A helical minibinder against a right-handed beta-helix protein

The starting design was a 91-residue minibinder that laid two helices across the strands and flanking loops of its target, a right-handed beta helix domain-containing protein from Euteleostomi. All structures and changes in binding described here were computed, and none was observed in an experiment.

Target sequence, possibly a single domain: MYSGVEISSGSNPKIRRNNIWGGQNGGIFIYSSGLGFIEDNEIYDNAMAGVWIMTDSNPTLRRNKIHDGRDSGIRISNGGRGLLEENDISRNAQAGVLIYDYSHPILRKNKIFEGFAVGIAVINHASATLEGNQIFNNRYRGLFLAFGVNVKMKGTHKDSHIFF

Starting binder: MSKEEVTYLFLKSFLDTDKRLLKQIKKLAKKEKITEEDLMFVKRQLLEVKGLISIVSQFLGKDSEMAKELKEIEKEVKKALKEFKKKVAEQ

Modelled complex:
Amino acid sequence: MYSGVEISSGSNPKIRRNNIWGGQNGGIFIYSSGLGFIEDNEIYDNAMAGVWIMTDSNPTLRRNKIHDGRDSGIRISNGGRGLLEENDISRNAQAGVLIYDYSHPILRKNKIFEGFAVGIAVINHASATLEGNQIFNNRYRGLFLAFGVNVKMKGTHKDSHIFF
Amino acid sequence: MSKEEVTYLFLKSFLDTDKRLLKQIKKLAKKEKITEEDLMFVKRQLLEVKGLISIVSQFLGKDSEMAKELKEIEKEVKKALKEFKKKVAEQ
Repeated sequence: MYSGVEISSGSNPKIRRNNIWGGQNGGIFIYSSGLGFIEDNEIYDNAMAGVWIMTDSNPTLRRNKIHDGRDSGIRISNGGRGLLEENDISRNAQAGVLIYDYSHPILRKNKIFEGFAVGIAVINHASATLEGNQIFNNRYRGLFLAFGVNVKMKGTHKDSHIFF
Repeated sequence: MSKEEVTYLFLKSFLDTDKRLLKQIKKLAKKEKITEEDLMFVKRQLLEVKGLISIVSQFLGKDSEMAKELKEIEKEVKKALKEFKKKVAEQ
């Protein structure tokens, strides 16, 4: 079983055009102020989140395909940030993107669809800037907000179904 | 579907995931040798469970049935972590 990728301690790698799949852990785990440019990867069939960003990390994720995972596509927690741009996030068992615990990422022009729960969840004092994302055909709802969150939306979010 | 139903199903899916991952941990515990990857798996499961306990406690209360189930899973994962650390040190 392939083990995922870890980015930590302020490191800033470029991770491009890889297939990251079948791990017992997640696909990519970014913590302790990790950075990174994660572009054009396919991340799938992982037992945990495709990408998990936490502990004040701030990576850039562009044009990745994150799908068929058994957790959330992307999980952002514990003050995590990040710029998530033009990613295709589909058929993940939990949220497409789960944002919680004081995290504050920026999501632009992503496609979040055919998920088995909600498209994007923002929970427990997290915030997010959502710009021009396409959120559609997710099982429960497009957007789920709870517990003191702050979501700024710019542009058209076609086919979204917003909770709260 | 109501807000309450969506919330419950959403949280339940994470509980079900943690139950599945605990079964995997118990399977790993039967191995003759514990790898560094096995140890990292258990460490990450502990982080996952702790985060979910926080979320579930806010949605359903810290004394809810789901929060109690997650706390039991946390205890089992902590126990496994101690066992895995011990095995790695002895190998």

On the binder's first helix, Phe10 and Phe14 covered a nonpolar patch around target Leu98, while Ser13 and Thr17 hydrogen-bonded to target Gln94. On the second, Arg44 and Glu48 formed salt bridges with target Glu6 and Arg75, and Phe41 and Phe59 rested against target Asn25 and Phe147. Each candidate was a mutant of the incumbent, the best binder so far, and was compared with it.

With Gln45→Val, predicted binding improved greatly. The glutamine, on the second helix, had only grazed target Met48, whereas valine settled against it, and binder Glu48 now met the same methionine. A compact nonpolar side chain probably suited this greasy loop residue better than an amide did. This candidate became the incumbent.

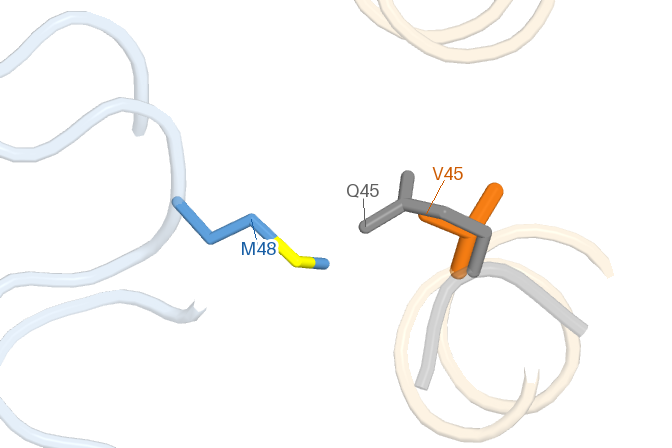
Gln45→Val beside target Met48, with the old side chain in gray, the new one in orange and the target in blue. These views use one predicted model apiece and draw its polar contacts as dashes; some don't hold up in repeat predictions, and the text doesn't count them.

Modelled affinity following Arg44→Met turned out far lower. Arginine had paired with target Glu6 while lying against target Asn25, Phe29 and Met48. Methionine cannot form that salt bridge, a plausible cause of the loss, but the mutant could not be placed reliably on the target, so its contacts remained unknown.

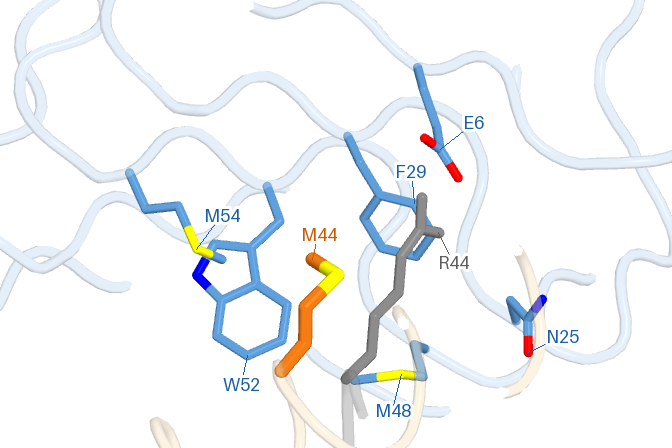
Arg44→Met with target Glu6, Asn25, Phe29 and Met48.

Grafting Arg20→Leu onto the incumbent greatly loosened its predicted grip. This first-helix arginine had sat near target Arg70, an apparent repulsion, but leucine found no lasting partner. Farther away, binder Ile55 lost target Tyr100 and binder Gln58 lost its hydrogen bond to target Asn124, although the first helix gained contacts. The local contacts did not explain so large a penalty.

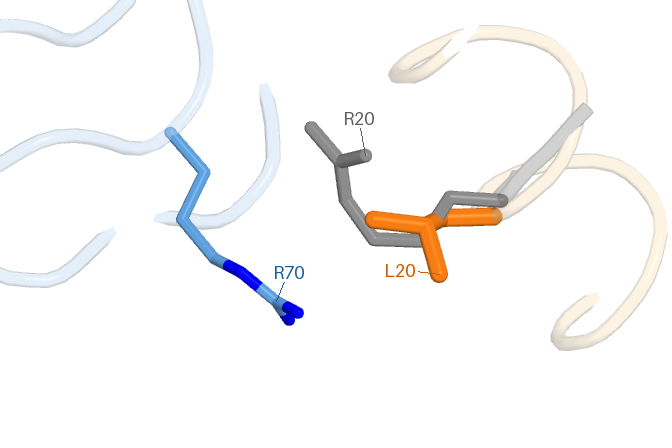
Arg20→Leu beside target Arg70.

With Ile55→Val, computed binding weakened. Isoleucine on the second helix had spanned target Tyr100 and Ile123, both on strands, while valine reached only Ile123. The extra carbon was apparently needed to reach the aromatic ring.

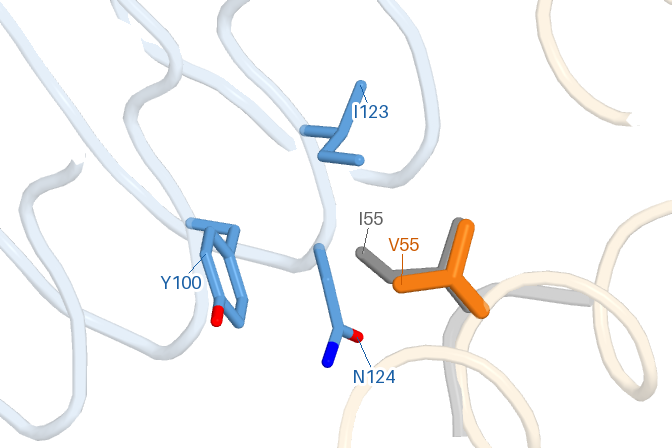
Ile55→Val with target Tyr100, Ile123 and Asn124.

Predicted affinity following Arg44→Pro and Ile55→Ala together was far lower. The binder shifted, leaving Pro44 against target Met54 and Ala55 against target Phe147, both away from their former partners. Proline carries no charge and disrupts helices, and alanine offers little nonpolar surface, so either mutation could have contributed.

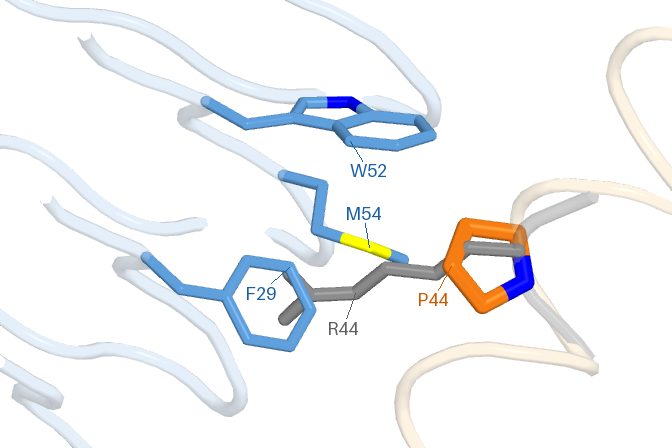
Arg44→Pro with target Phe29, Trp52 and Met54, the old binder superimposed on the new pose.

Adding Glu37→Arg to the incumbent sharply loosened its modelled hold. Residue 37, on the second helix, had made a backbone hydrogen bond with target Asn25. As arginine it leaned on target Tyr2 and formed a salt bridge with target Glu6, while binder Arg44 and Val45 both came away from target Met48. The new pairing may have drawn the helix out of a better seat.

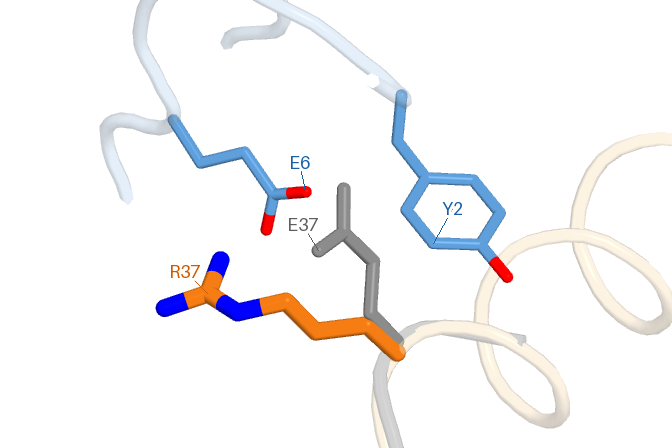
Glu37→Arg with target Tyr2 and Glu6, the old binder superimposed on the new pose.

With Glu48→Ser, predicted binding improved. Glutamate had touched target Met48 and Trp52 and formed a salt bridge with target Arg75, but it also lay close to the negative charge of target Asp71. Serine engaged Arg75 through a hydrogen bond instead, and relief from the repulsion probably outweighed the lost ion pair. The mutation joined Val45 in the incumbent.

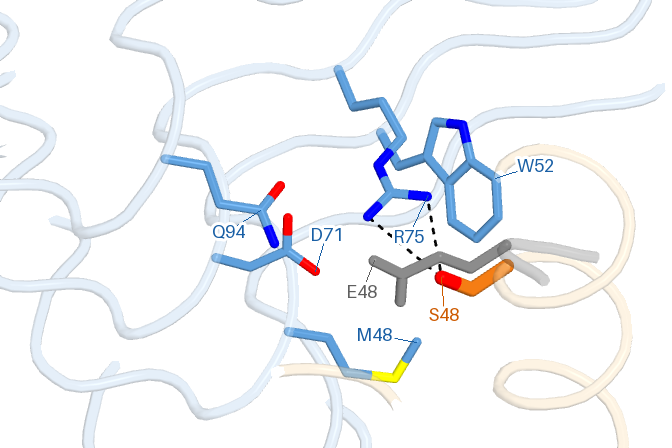
Glu48→Ser with target Met48, Trp52, Asp71 and Arg75.

Computed affinity following Gln24→Phe came out lower. This first-helix glutamine had hydrogen-bonded to the target's own Gln24. Phenylalanine still touched that residue but could not supply the bond, which suggested that the loop preferred a polar partner.

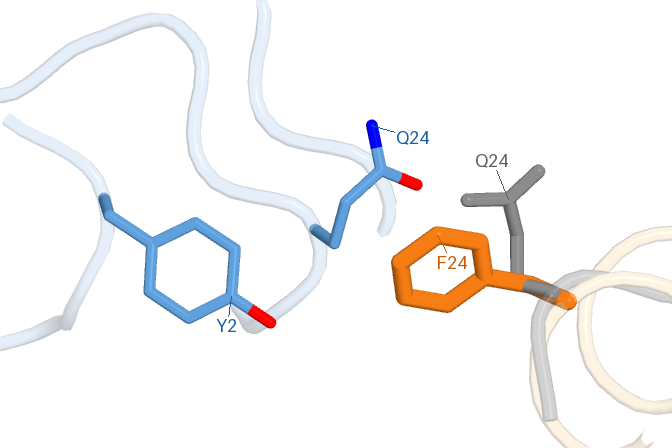
Binder Gln24→Phe with target Tyr2 and Gln24.

Grafting Lys3→Asp and Gln58→Arg onto the incumbent tightened its predicted grip. Early in the first helix, lysine had merely brushed target Phe164, whereas aspartate formed a salt bridge with target Arg141. On the second helix, arginine preserved the glutamine's contacts with target Asn124 and Phe147 and added a hydrogen bond to target His125. Either could have supplied the gain, and both were carried forward.

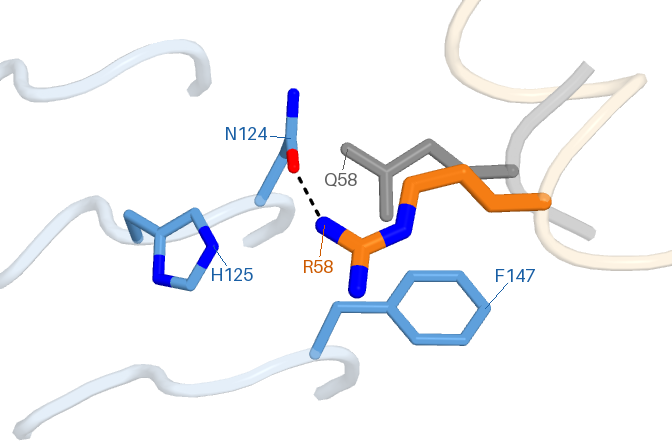
Gln58→Arg with target Asn124, His125 and Phe147.

With Arg44→Glu and Leu47→Ser, modelled binding weakened greatly. The binder moved, and Glu44 lay against target Met54, hydrogen-bonded to target Thr55 and Asn78. Residue 47 exchanged faint contact with target Trp52 and Met54 for faint contact with target Asp101, and binder Phe14 and Thr17 lost target Gln94. Reversing the charge opposite target Glu6 was a likely cause, although it was not tested alone.

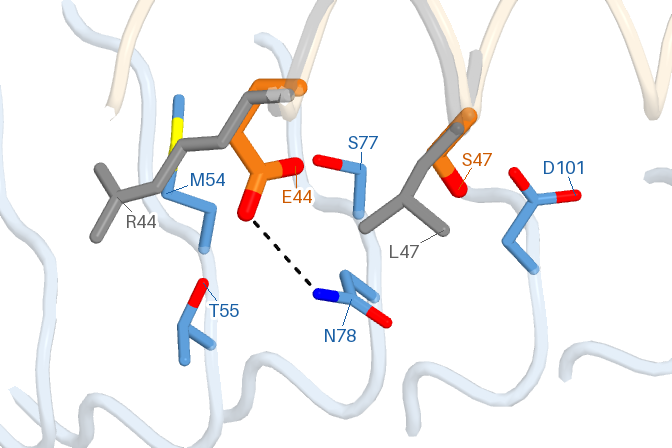
Arg44→Glu and Leu47→Ser with target Met54, Thr55, Asn78 and Asp101, the old binder superimposed on the new pose.

Predicted affinity following Arg20→Phe and Arg44→Tyr turned out lower. In this incumbent, Arg20 hydrogen-bonded to the backbone of target Ala47 and Arg70, and phenylalanine touched both without those bonds. Tyr44 stayed against target Phe29 and Met48 but replaced the salt bridge to target Glu6 with a hydrogen bond. The rings seemed to preserve surface contact at the expense of polar interactions, though their effects could not be separated.

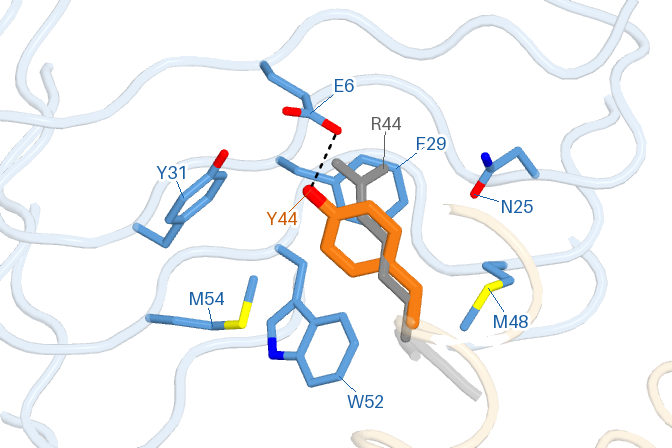
Arg44→Tyr with target Glu6, Phe29, Met48 and Met54.

Introducing Phe59→Val loosened the incumbent's computed hold. The ring, on the second helix, had lain across target Phe144, Ala146 and Phe147, and valine retained only Phe147. It was probably too small to cover the patch, and new hydrogen bonds elsewhere along the helix did not make up the difference.

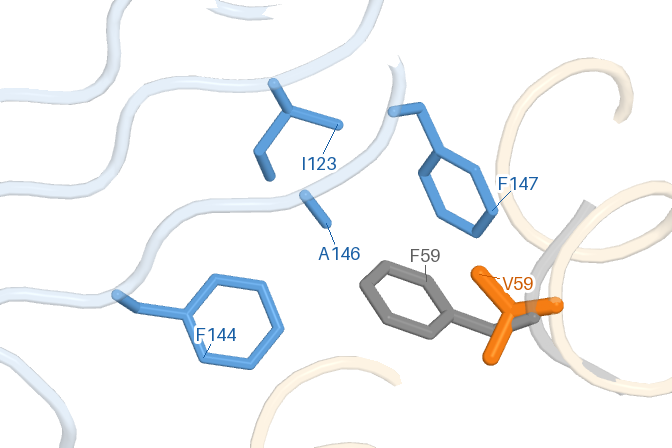
Phe59→Val with target Phe144, Ala146 and Phe147.

With Val6→Glu, predicted binding held about steady. Glutamate on the first helix kept the valine's contacts with target Tyr140 and Arg141, adding a salt bridge to that arginine and a hydrogen bond to its backbone, while binder Met1 lost target Tyr140. The cost of stripping water from the carboxylate may have offset the new bonds. The incumbent kept valine.

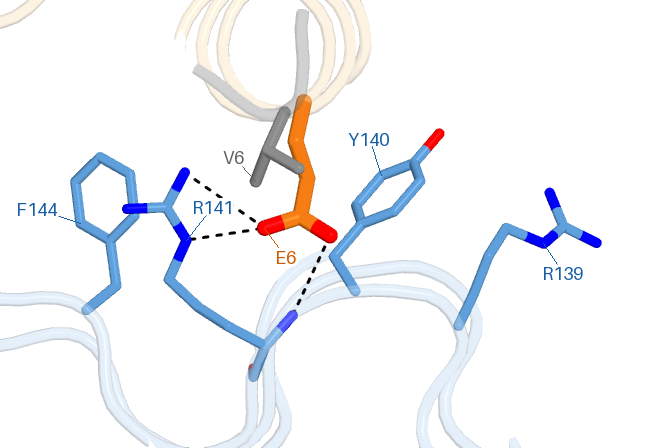
Val6→Glu with target Tyr140 and Arg141.

Modelled affinity following Phe59→Ile was essentially unchanged. Isoleucine gave up target Ala146 but, unlike valine, reached both target Phe144 and Phe147. Spanning those rings thus appeared to matter more than being aromatic. The mutation was not adopted.

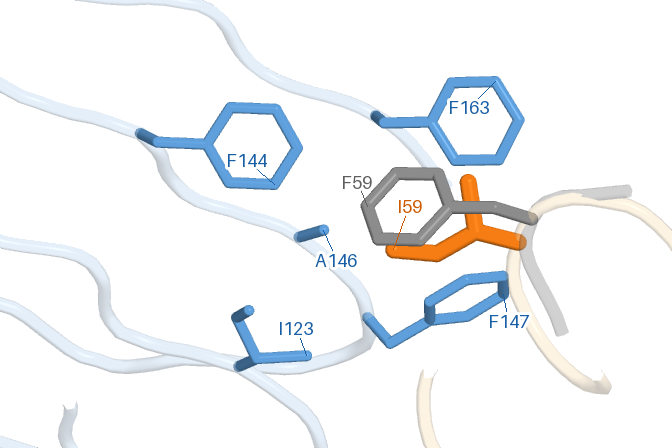
Phe59→Ile with target Phe144, Ala146 and Phe147.

Grafting Phe41→Ser and Gly51→Val onto the incumbent's second helix greatly loosened its predicted grip. Phenylalanine had covered target Gln24, Asn25 and Met48, whereas serine offered only a hydrogen bond to Asn25. Valine pressed against target Tyr100, which glycine had scarcely reached, but binder Ile55 lost that tyrosine and binder Ser48 lost target Trp52. Lost surface at 41, crowding at 51, or both could have been responsible.

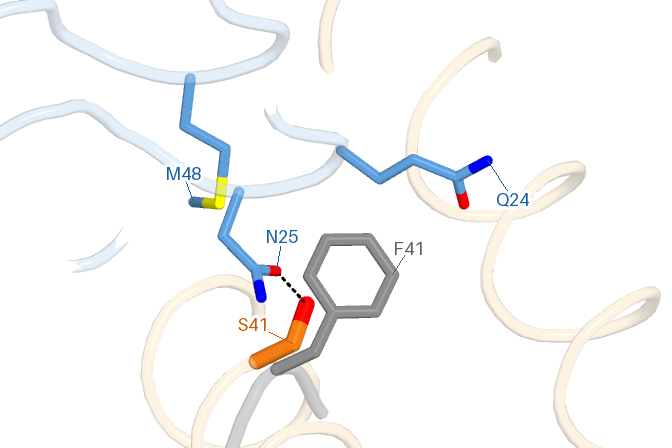
Phe41→Ser with target Gln24, Asn25 and Met48.

With Glu37→Arg, now made in an incumbent carrying Asp3, Ser48 and Arg58, computed binding stayed about the same. Glutamate had only skimmed target Ser3 and Asn25, and arginine rested on target Tyr2. This time it formed no salt bridge with target Glu6 and the contacts with target Met48 survived, which may explain why the earlier penalty did not recur. The incumbent kept glutamate.

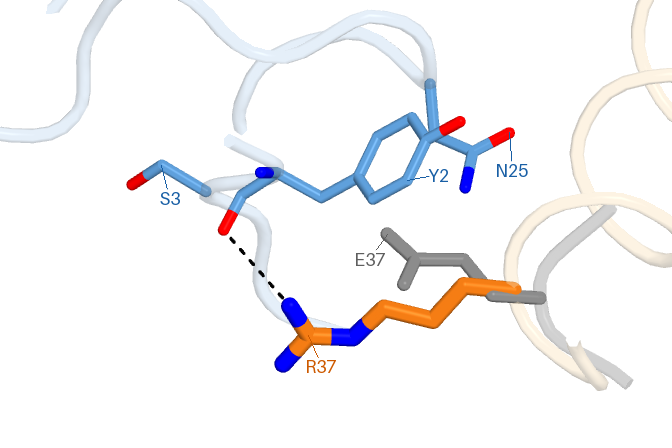
Glu37→Arg with target Tyr2, Ser3 and Asn25.

Predicted affinity following Phe59→Tyr came out lower. Like valine, tyrosine kept target Phe147 but lost target Phe144 and Ala146. Its hydroxyl may have been hard to accommodate in this nonpolar patch, displacing the ring.

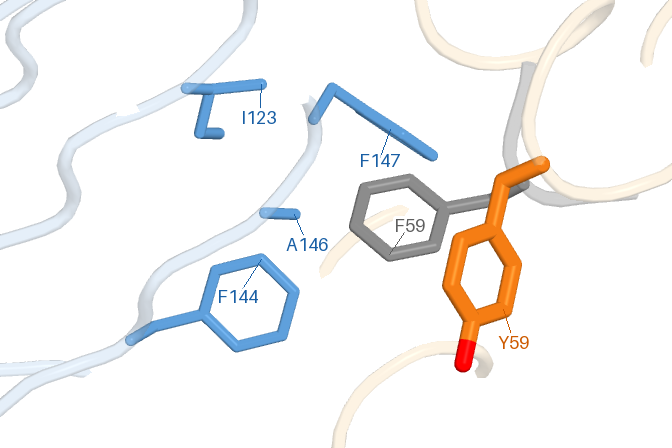
Phe59→Tyr with target Phe144, Ala146 and Phe147.

The best design overall carried Lys3→Asp, Gln45→Val, Glu48→Ser and Gln58→Arg. It was predicted to bind far better than the starting design, and its interface was modelled with confidence.

Final binder: MSDEEVTYLFLKSFLDTDKRLLKQIKKLAKKEKITEEDLMFVKRVLLSVKGLISIVSRFLGKDSEMAKELKEIEKEVKKALKEFKKKVAEQ

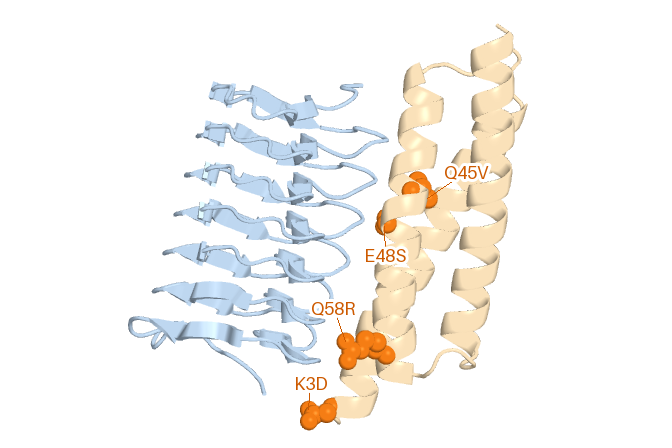
The final complex, with the target in pale blue, the binder in pale orange and the side chains that differ from the start as orange spheres.

The predictions favored a second helix with nonpolar side chains sized to their partners: valine at 45 against target Met48, isoleucine at 55 across target Tyr100 and Ile123, and phenylalanine or isoleucine at 59 across target Phe144 and Phe147. Phe41 and Gly51 were best left in place, on the evidence of one joint change. On the first helix, Phe10 and Phe14 covered the region around target Ala95, Leu98 and Val118, though neither was varied.

Among polar residues, the predictions favored arginine at 44 for target Glu6, arginine at 20 for the backbone of target Ala47 and Arg70, glutamine at 24 for target Gln24, and a small neutral serine at 48, where target Arg75 and Asp71 both lay near. Aspartate at 3 and arginine at 58, facing target Arg141 and His125, were favored as a pair. The changes to avoid were replacing Arg20 or Arg44, putting phenylalanine at 24, shrinking 55 or 59 to valine, and adding a hydroxyl at 59. An extra salt bridge from 6 or 37 brought no predicted gain, so each new charge was best judged together with the contacts it displaced.